Student: What surface does this nanobody cover on its target, an SGNH hydrolase-type esterase domain-containing protein from Bacillota?

Target sequence: MSEHESYFSSNDTKYIVSGDSISKGVIYDEVRSRYIILEENYVSLLQSKLKGGIRNTARFGNTLMKGMGNLRKDVLKDKPNIVLIEYGGNDCDFHWNEIADNPDAEHNPKTDFKMFENILSEAISFLRSQHITPILMSLPPLNADKYFKWVSQSNPIAEQNILKWLGSVTKIYWWQERYNSTILKVSEMTKTPYIDVRGAFLEHPDFTKFLCSDGIHPNKDGHRIIYDKVLSFVEQNHSDLLQDNNRLALQ

Starting nanobody: EVQLVESGGGLVQPGGSLRLSCAASGFTFGLFDMGWFRQAPGQEREFVALIYVRDGKTDYSDSAKGRFTISRDNAKNTVYLQMNSLKPEDTGVYFCAAATPLSMFGDKDQIDYWGQGTQVTVSS

Co-folded model of the target and the binder:
Amino acid sequence: MSEHESYFSSNDTKYIVSGDSISKGVIYDEVRSRYIILEENYVSLLQSKLKGGIRNTARFGNTLMKGMGNLRKDVLKDKPNIVLIEYGGNDCDFHWNEIADNPDAEHNPKTDFKMFENILSEAISFLRSQHITPILMSLPPLNADKYFKWVSQSNPIAEQNILKWLGSVTKIYWWQERYNSTILKVSEMTKTPYIDVRGAFLEHPDFTKFLCSDGIHPNKDGHRIIYDKVLSFVEQNHSDLLQDNNRLALQ
Amino acid sequence: EVQLVESGGGLVQPGGSLRLSCAASGFTFGLFDMGWFRQAPGQEREFVALIYVRDGKTDYSDSAKGRFTISRDNAKNTVYLQMNSLKPEDTGVYFCAAATPLSMFGDKDQIDYWGQGTQVTVSS
């Protein structure tokens, strides 16, 4: 029974995490000089606390549009009860190499701002039409100075050209902020549950300690912040979804 | 316009060597990780070798480790693959690949630019 018909078993609850590299658990490994998938990412930590099963469909580099294509198929096939939606980080991003090559040209984010809002609203409507509960997650803040260095790779010409187009390094943060604001706006307009992981990072005096050297991916400690915030949301709003042993340990 | 032009392929006997080159143009080479993929007939492209732009470290597939060496020359905008101790199973089309450091290079779907490929044939 669902919460109304089969409320004696939350073990049957099916979750999809639909997202990008953050939900995939991607971190930058300084020793290997490459991205790796963190085993103790926030999704894997959540799985140990929930009665039901999580299918993590997140992919490195996913925009919302790409994620929606796969989500529609996964939803129709697997019929999940709950979908956590984590997108925007790639949508608000730019092709920085093209900016470095042609700073006087017009450049647009990977997903048009209005298109991002519209697709997010459509995803929520679709999920609800399938009797699925959507949950939105805000974007962890980024370190604009580190990300600027990352995309320019310490190339003096690329740094000069990107900055010429951008005007100020802080604009990297403001572009992300616009998309985060849109997630909140859509949450309020559609009355969709919203997990404020961005706020959880910002409560720290220096949230940049919880980011990889690329300035945009949460590190291991950053994944713990996301996990704690999502777990707190479940504890406060859906405690019946938690493993009984974990629930007792928290008391 | 972006171009990655491979050269150095050809026919070689088992145990032989080839050196592949990839000349890059139309983009800022110093912003990209560079690498090589290969594709045998009827198979998907598979990762071979990668050299990171940040620090020049390298990574290899299991089949390439110890036999292949990737290098890059930023002054010439060129990446190289030295292939030694070649085996018949190394036969295929070798593609130069470029991706910004915001990628998992081993995932072919995260590659930003591809070359057109050069044929390597290892047969007696």

Tutor: It covers strands, helices and loops where aromatic side chains lie among polar and charged ones. Every structure and outcome here is computed rather than measured. Numbering runs sequentially along each chain, without an antibody scheme.

Student: In the binder's CDR2, Lys57 hydrogen-bonds to the backbone of target Val31 and touches Ser33. What does asparagine in place of Lys57 do?

Tutor: It brings a predicted gain and becomes the current lead. Asn57 hydrogen-bonds to target Ser33, and binder Leu102 picks up target Tyr35. A short amide may suit the serine hydroxyl better.

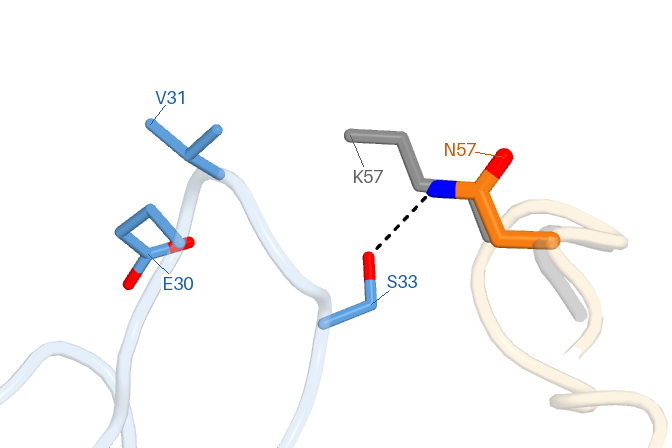
Asparagine (orange) in place of Lys57 (gray), with target Glu30, Val31 and Ser33 (blue). Throughout, dashed lines are the polar contacts of just the one model drawn; some don't hold up in repeat predictions, and the text doesn't count them.

Student: In CDR3, Gln110 rests against target Phe60. What about leucine in place of Gln110?

Tutor: Predicted affinity decreases sharply, so the edit is dropped. No reliable binding arrangement emerges, leaving no contacts to explain the loss.

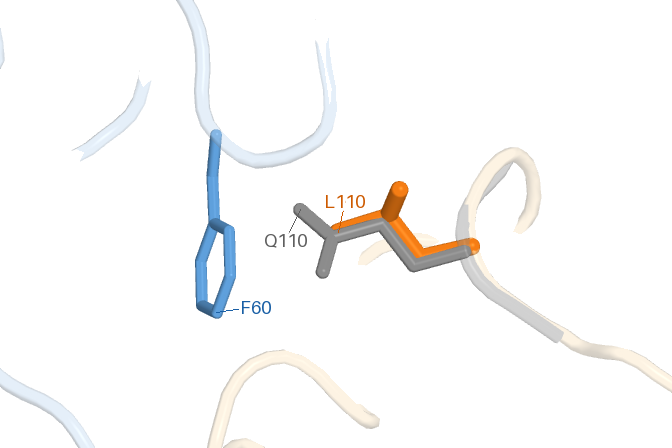
Leucine in place of Gln110, overlaid on the earlier pose beside target Phe60.

Student: And phenylalanine in place of Gln110, facing that same target ring?

Tutor: That comes out far behind in the prediction, with the binder's position uncertain. Offering one aromatic ring to another is evidently not enough.

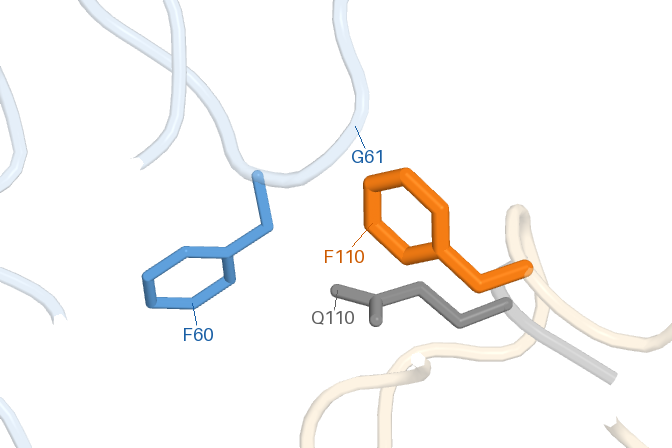
Phenylalanine in place of Gln110, with target Phe60 and Gly61.

Student: Take threonine in place of Leu31, histidine in place of both Arg54 and Leu102, and alanine in place of Gln110. On the target, Leu31 touches Asn97, Ser152, Gln153 and Ala158; Arg54 meets Trp150; Leu102 meets Tyr35, Tyr147 and Ile216; and Gln110 meets Phe60.

Tutor: The predicted loss is large, and no dependable complex forms. Removing two leucines may strip away nonpolar contact, but no single edit can be blamed.

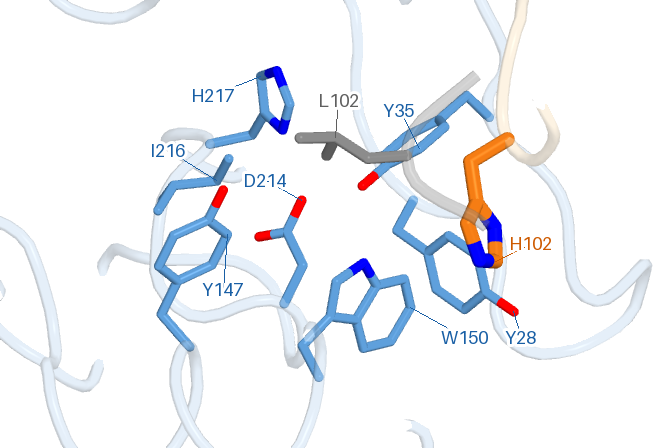
Histidine in place of Leu102, with target residues including Tyr35, Tyr147, Trp150 and Ile216.

Student: How about leucine in place of Phe32, asparagine in place of Asp33, valine in place of Pro101 and leucine in place of Gln110? Asp33 has no regular partner; the others touch target Asn97, Gln153 and Phe60, respectively.

Tutor: Predicted affinity decreases, so the current lead stays. Both leucines keep the old partners, while Val101 only grazes target Phe60. Binder Tyr113 gains a hydrogen bond to target Glu98, but binder Tyr52 and Asn57 lose target Ser33, suggesting a shift that costs CDR2 its hold.

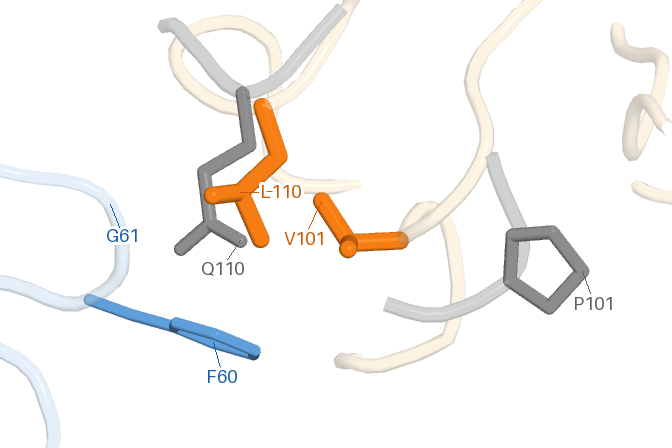
Valine in place of Pro101 and leucine in place of Gln110 near target Phe60 and Gly61, with the old binder overlaid on the new pose.

Student: Tyr52 in CDR2 lies against target Ser33 and Arg34. What happens with aspartate in place of Tyr52?

Tutor: There is a large predicted loss. Asp52 hydrogen-bonds to target Ser33 but forms no salt bridge with Arg34. Binder Thr28 loses its backbone bond to target Asp101, and binder Leu102 loses target Tyr35 and Ile216. The ring probably helps seat the whole binder.

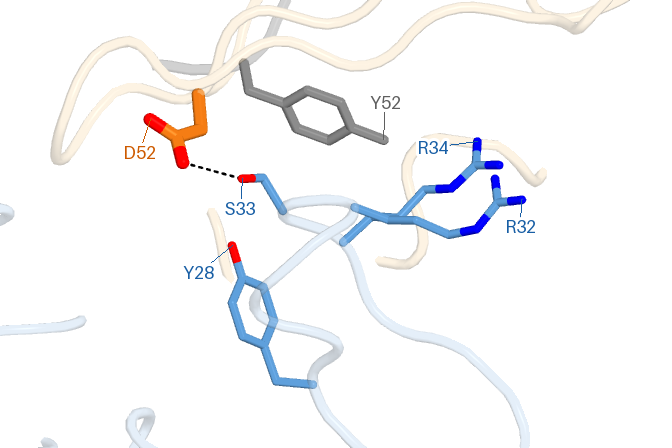
Aspartate in place of Tyr52, with target Tyr28, Arg32, Ser33 and Arg34.

Student: Consider asparagine in place of Asp55, threonine in place of Ser103, aspartate in place of Gly106 and leucine in place of Gln110. On the target, Asp55 hydrogen-bonds to Ser33, Ser103 brushes Tyr35 and Phe60, Gly106 holds nothing consistently, and Gln110 touches Phe60.

Tutor: This design comes out ahead in the prediction, and all four edits enter the current lead. The contacts stay essentially the same and don't explain the gain. Since Leu110 alone brings a large loss, its effect seems to depend on the accompanying edits.

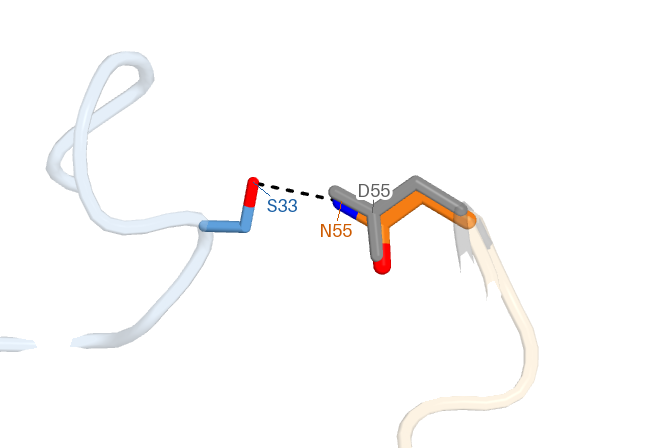
Asparagine in place of Asp55, beside target Ser33.

Student: Thr100 in CDR3 leans on target Asn97. What about serine in place of Thr100?

Tutor: Predicted affinity decreases steeply, and the binder cannot be placed reliably. Serine keeps the hydroxyl but lacks a methyl group, so threonine's branching may help shape the loop.

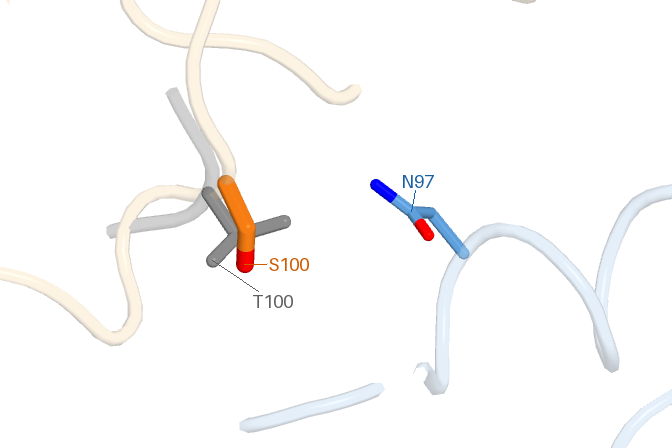
Serine in place of Thr100, beside target Asn97.

Student: Suppose we have serine in place of Tyr52, tyrosine in place of Arg54, histidine in place of Asn55 and glutamate in place of Leu102. The first three contact target Arg34, Trp150 and Ser33, respectively; Leu102 touches target Tyr35, Phe60 and Ile216.

Tutor: It falls far behind in the prediction, with no trustworthy arrangement. Burying a charge among nonpolar groups is a plausible cost, though the CDR2 edits could also contribute.

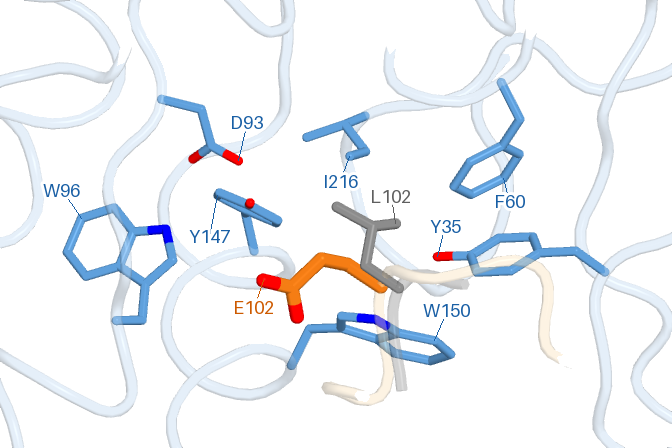
Glutamate in place of Leu102, with target residues including Tyr35, Phe60, Trp150 and Ile216.

Student: What of serine in place of Leu31, histidine in place of Asn55, threonine in place of Leu102 and tyrosine in place of Thr103? Leu31 sits by target Asn97 and Gln153, Asn55 and Leu102 have the partners just described, and Thr103 skims target Tyr35 and Phe60.

Tutor: The result is a large predicted loss and an unresolved interface. Small polar groups may fail to fill the leucines' spaces, or tyrosine may crowd the loop.

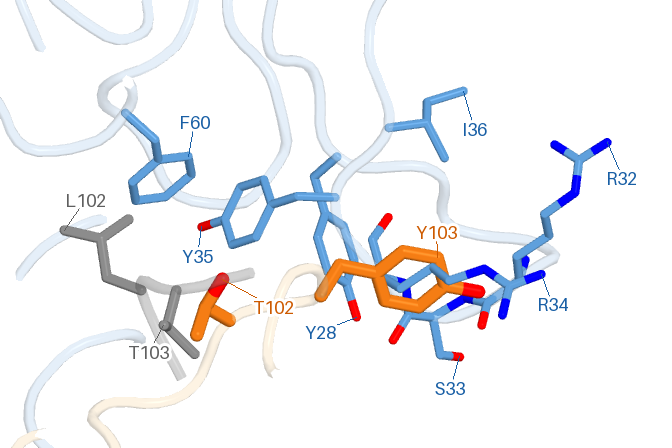
Threonine in place of Leu102 and tyrosine in place of Thr103, overlaid on the earlier pose near target Arg34, Tyr35, Ile36 and Phe60.

Student: Now take aspartate in place of Asn55, valine in place of Pro101, serine in place of Thr103 and proline in place of Lys108. On the target, Asn55 bonds to Ser33, Pro101 touches Gln153 and Thr103 skims Tyr35 and Phe60; Lys108 has no lasting contact.

Tutor: Predicted affinity is about unchanged, and the current lead stays. Asp55 and Ser103 keep the same partners, and Pro108 has none. Val101 touches target Trp150 and Gln153, while binder Leu102 loses target Tyr35 and Ile216, perhaps an even trade.

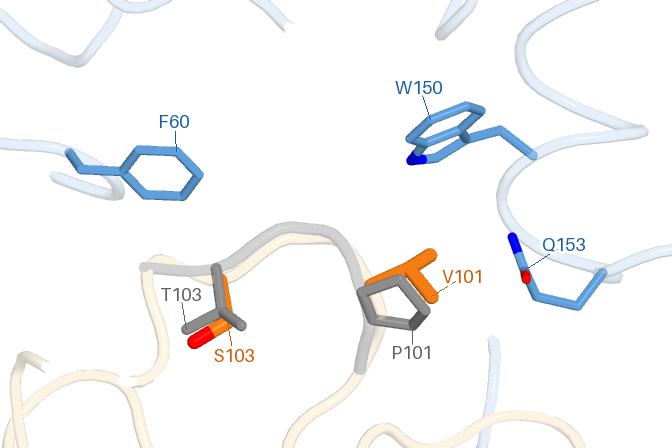
Valine in place of Pro101 and serine in place of Thr103, with target Phe60, Trp150 and Gln153.

Student: And tyrosine in place of Phe27, isoleucine in place of Asn55, leucine in place of Thr100 and phenylalanine in place of Leu102? On the target, Phe27 grazes Asp101, Asn55 bonds to Ser33, Thr100 meets Asn97, and Leu102 meets Tyr35, Phe60 and Ile216.

Tutor: Together they give a large predicted loss, without a credible complex. Isoleucine's side chain cannot hydrogen-bond, and the bulkier CDR3 may fit poorly, but these effects can't be separated.

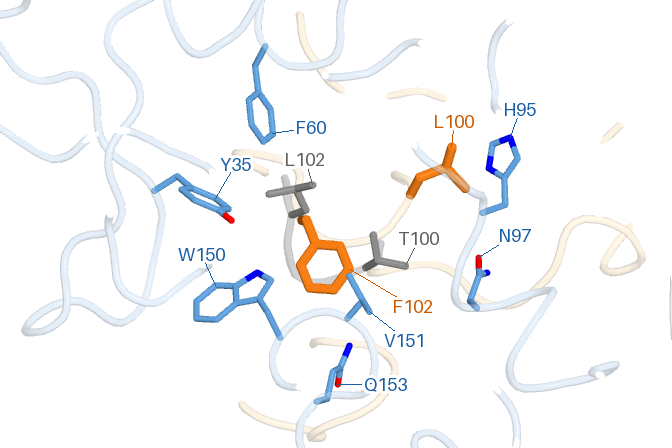
Phenylalanine in place of Leu102 and leucine in place of Thr100, with target residues including Tyr35, Phe60, Asn97 and Trp150.

Student: What about glutamine in place of both Gly30 and Val53, serine in place of Phe32 and phenylalanine in place of Leu110? Val53 touches target Gln153, as Gly30 faintly does; Phe32 meets target Asn97, and Leu110 target Phe60.

Tutor: Predicted affinity decreases greatly. Gln30 has no stable partner, Ser32 and Gln53 hydrogen-bond to target Asn97 and Gln153, respectively, and Phe110 spans target Arg59, Phe60 and Gly61. Binder Phe27 and Thr28 engage target Asn97, which binder Thr100 releases, and Thr28 loses its bonds to target Asp101. The new contacts apparently don't repay that CDR1 rearrangement.

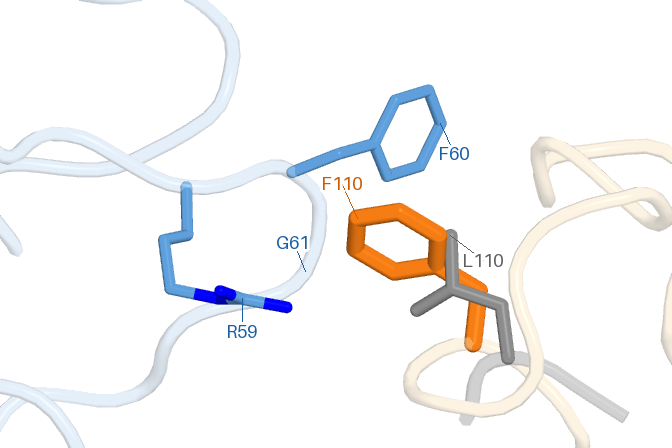
Phenylalanine in place of Leu110, with target Arg59, Phe60 and Gly61.

Student: Ile111 in CDR3 has no consistent target contact. What does tyrosine in place of Ile111 do?

Tutor: Predicted affinity increases, making this the current lead. Tyr111 has no regular target partner either, but binder Pro101 gains a backbone hydrogen bond to target Trp150. Binder Leu102 also reaches that tryptophan and binder Phe105 meets target Arg34, while binder Thr100 eases off target Asn97. The tyrosine may act indirectly by reshaping CDR3.

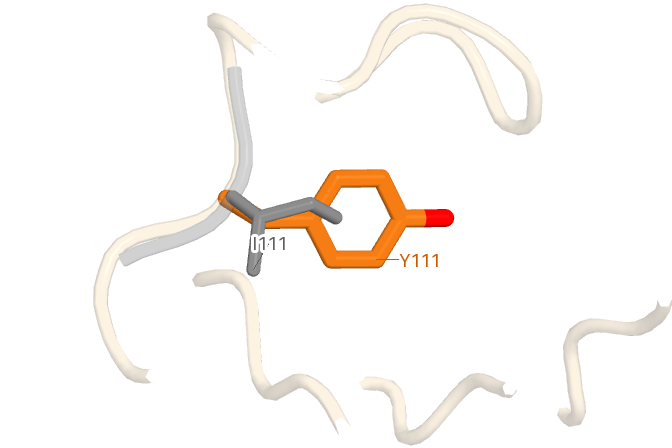
Tyrosine in place of Ile111, with no target residue near enough to draw.

Student: Consider leucine in place of Arg54, histidine in place of Asn55, tryptophan in place of Asp59 and glutamate in place of Thr100. On the target, Arg54 touches Trp150 and Gln153, Asn55 bonds to Ser33, Asp59 forms a salt bridge with Arg34, and Thr100 brushes Asn97.

Tutor: That comes out far behind in the prediction, with no settled placement. Removing the salt bridge is one possible cause among several.

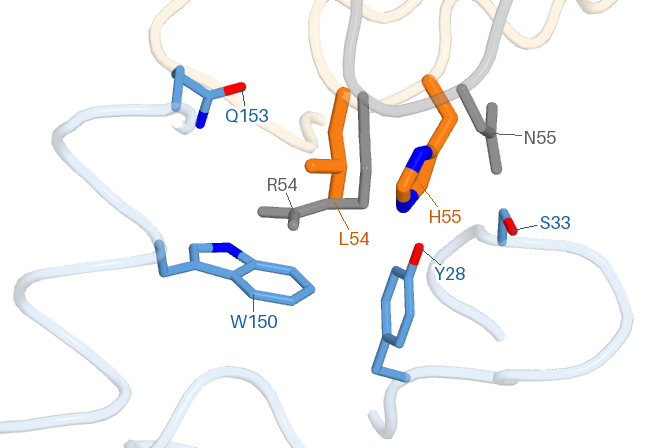
Leucine in place of Arg54 and histidine in place of Asn55, with target Tyr28, Ser33, Trp150 and Gln153.

Student: Binder Thr103 lightly contacts target Tyr35 and Phe60. How does glutamate in place of Thr103 fare?

Tutor: It brings a large predicted loss, and the binding arrangement is uncertain. Serine and threonine both fit here, so a longer, charged side chain probably suits this aromatic patch poorly.

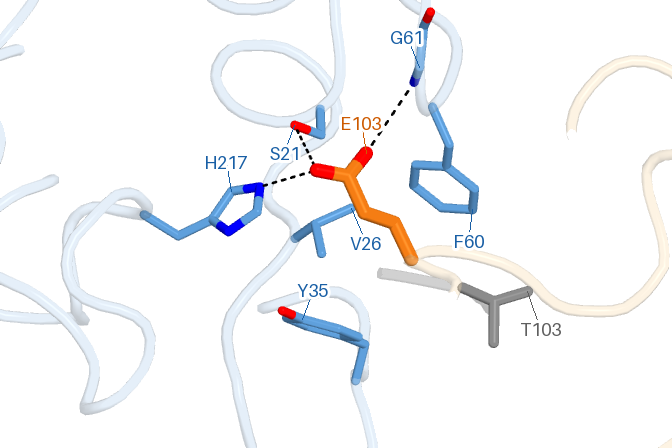
Glutamate in place of Thr103, with target residues including Tyr35, Phe60 and His217.

Student: Which design is best overall?

Tutor: The one with asparagine in place of both Asp55 and Lys57, threonine in place of Ser103, aspartate in place of Gly106, leucine in place of Gln110 and tyrosine in place of Ile111. It comes out far ahead of the start in the prediction, with a confidently modelled interface.

Final sequence: EVQLVESGGGLVQPGGSLRLSCAASGFTFGLFDMGWFRQAPGQEREFVALIYVRNGNTDYSDSAKGRFTISRDNAKNTVYLQMNSLKPEDTGVYFCAAATPLTMFDDKDLYDYWGQGTQVTVSS

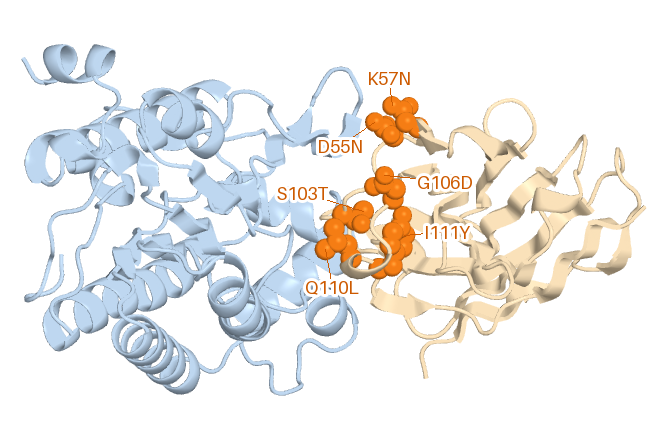
The whole final complex, with the target pale blue, the binder pale orange and side chains that differ from the start as orange spheres.

Student: So what does this target want from a binder?

Tutor: The predictions favor nonpolar Leu102 and Met104 against the target's patch around Tyr35, Phe60, Trp150 and Ile216. In CDR1, they favor keeping Thr28 hydrogen-bonded to target Asp101, with hydrophobic Leu31 and Phe32 by target Asn97. In CDR2, they favor short polar residues at 55 and 57 for target Ser33, aromatic Tyr52 and acidic Asp59 for target Arg34, and Arg54 along target Trp150. Several of these preferences rest only on contacts or grouped edits.

In CDR3, they also favor Thr100, a small residue at 103 and Tyr111, with Leu110 only alongside its companion edits. They disfavor aspartate at 52, glutamate at 103, phenylalanine at 110 and combinations that replace Leu102.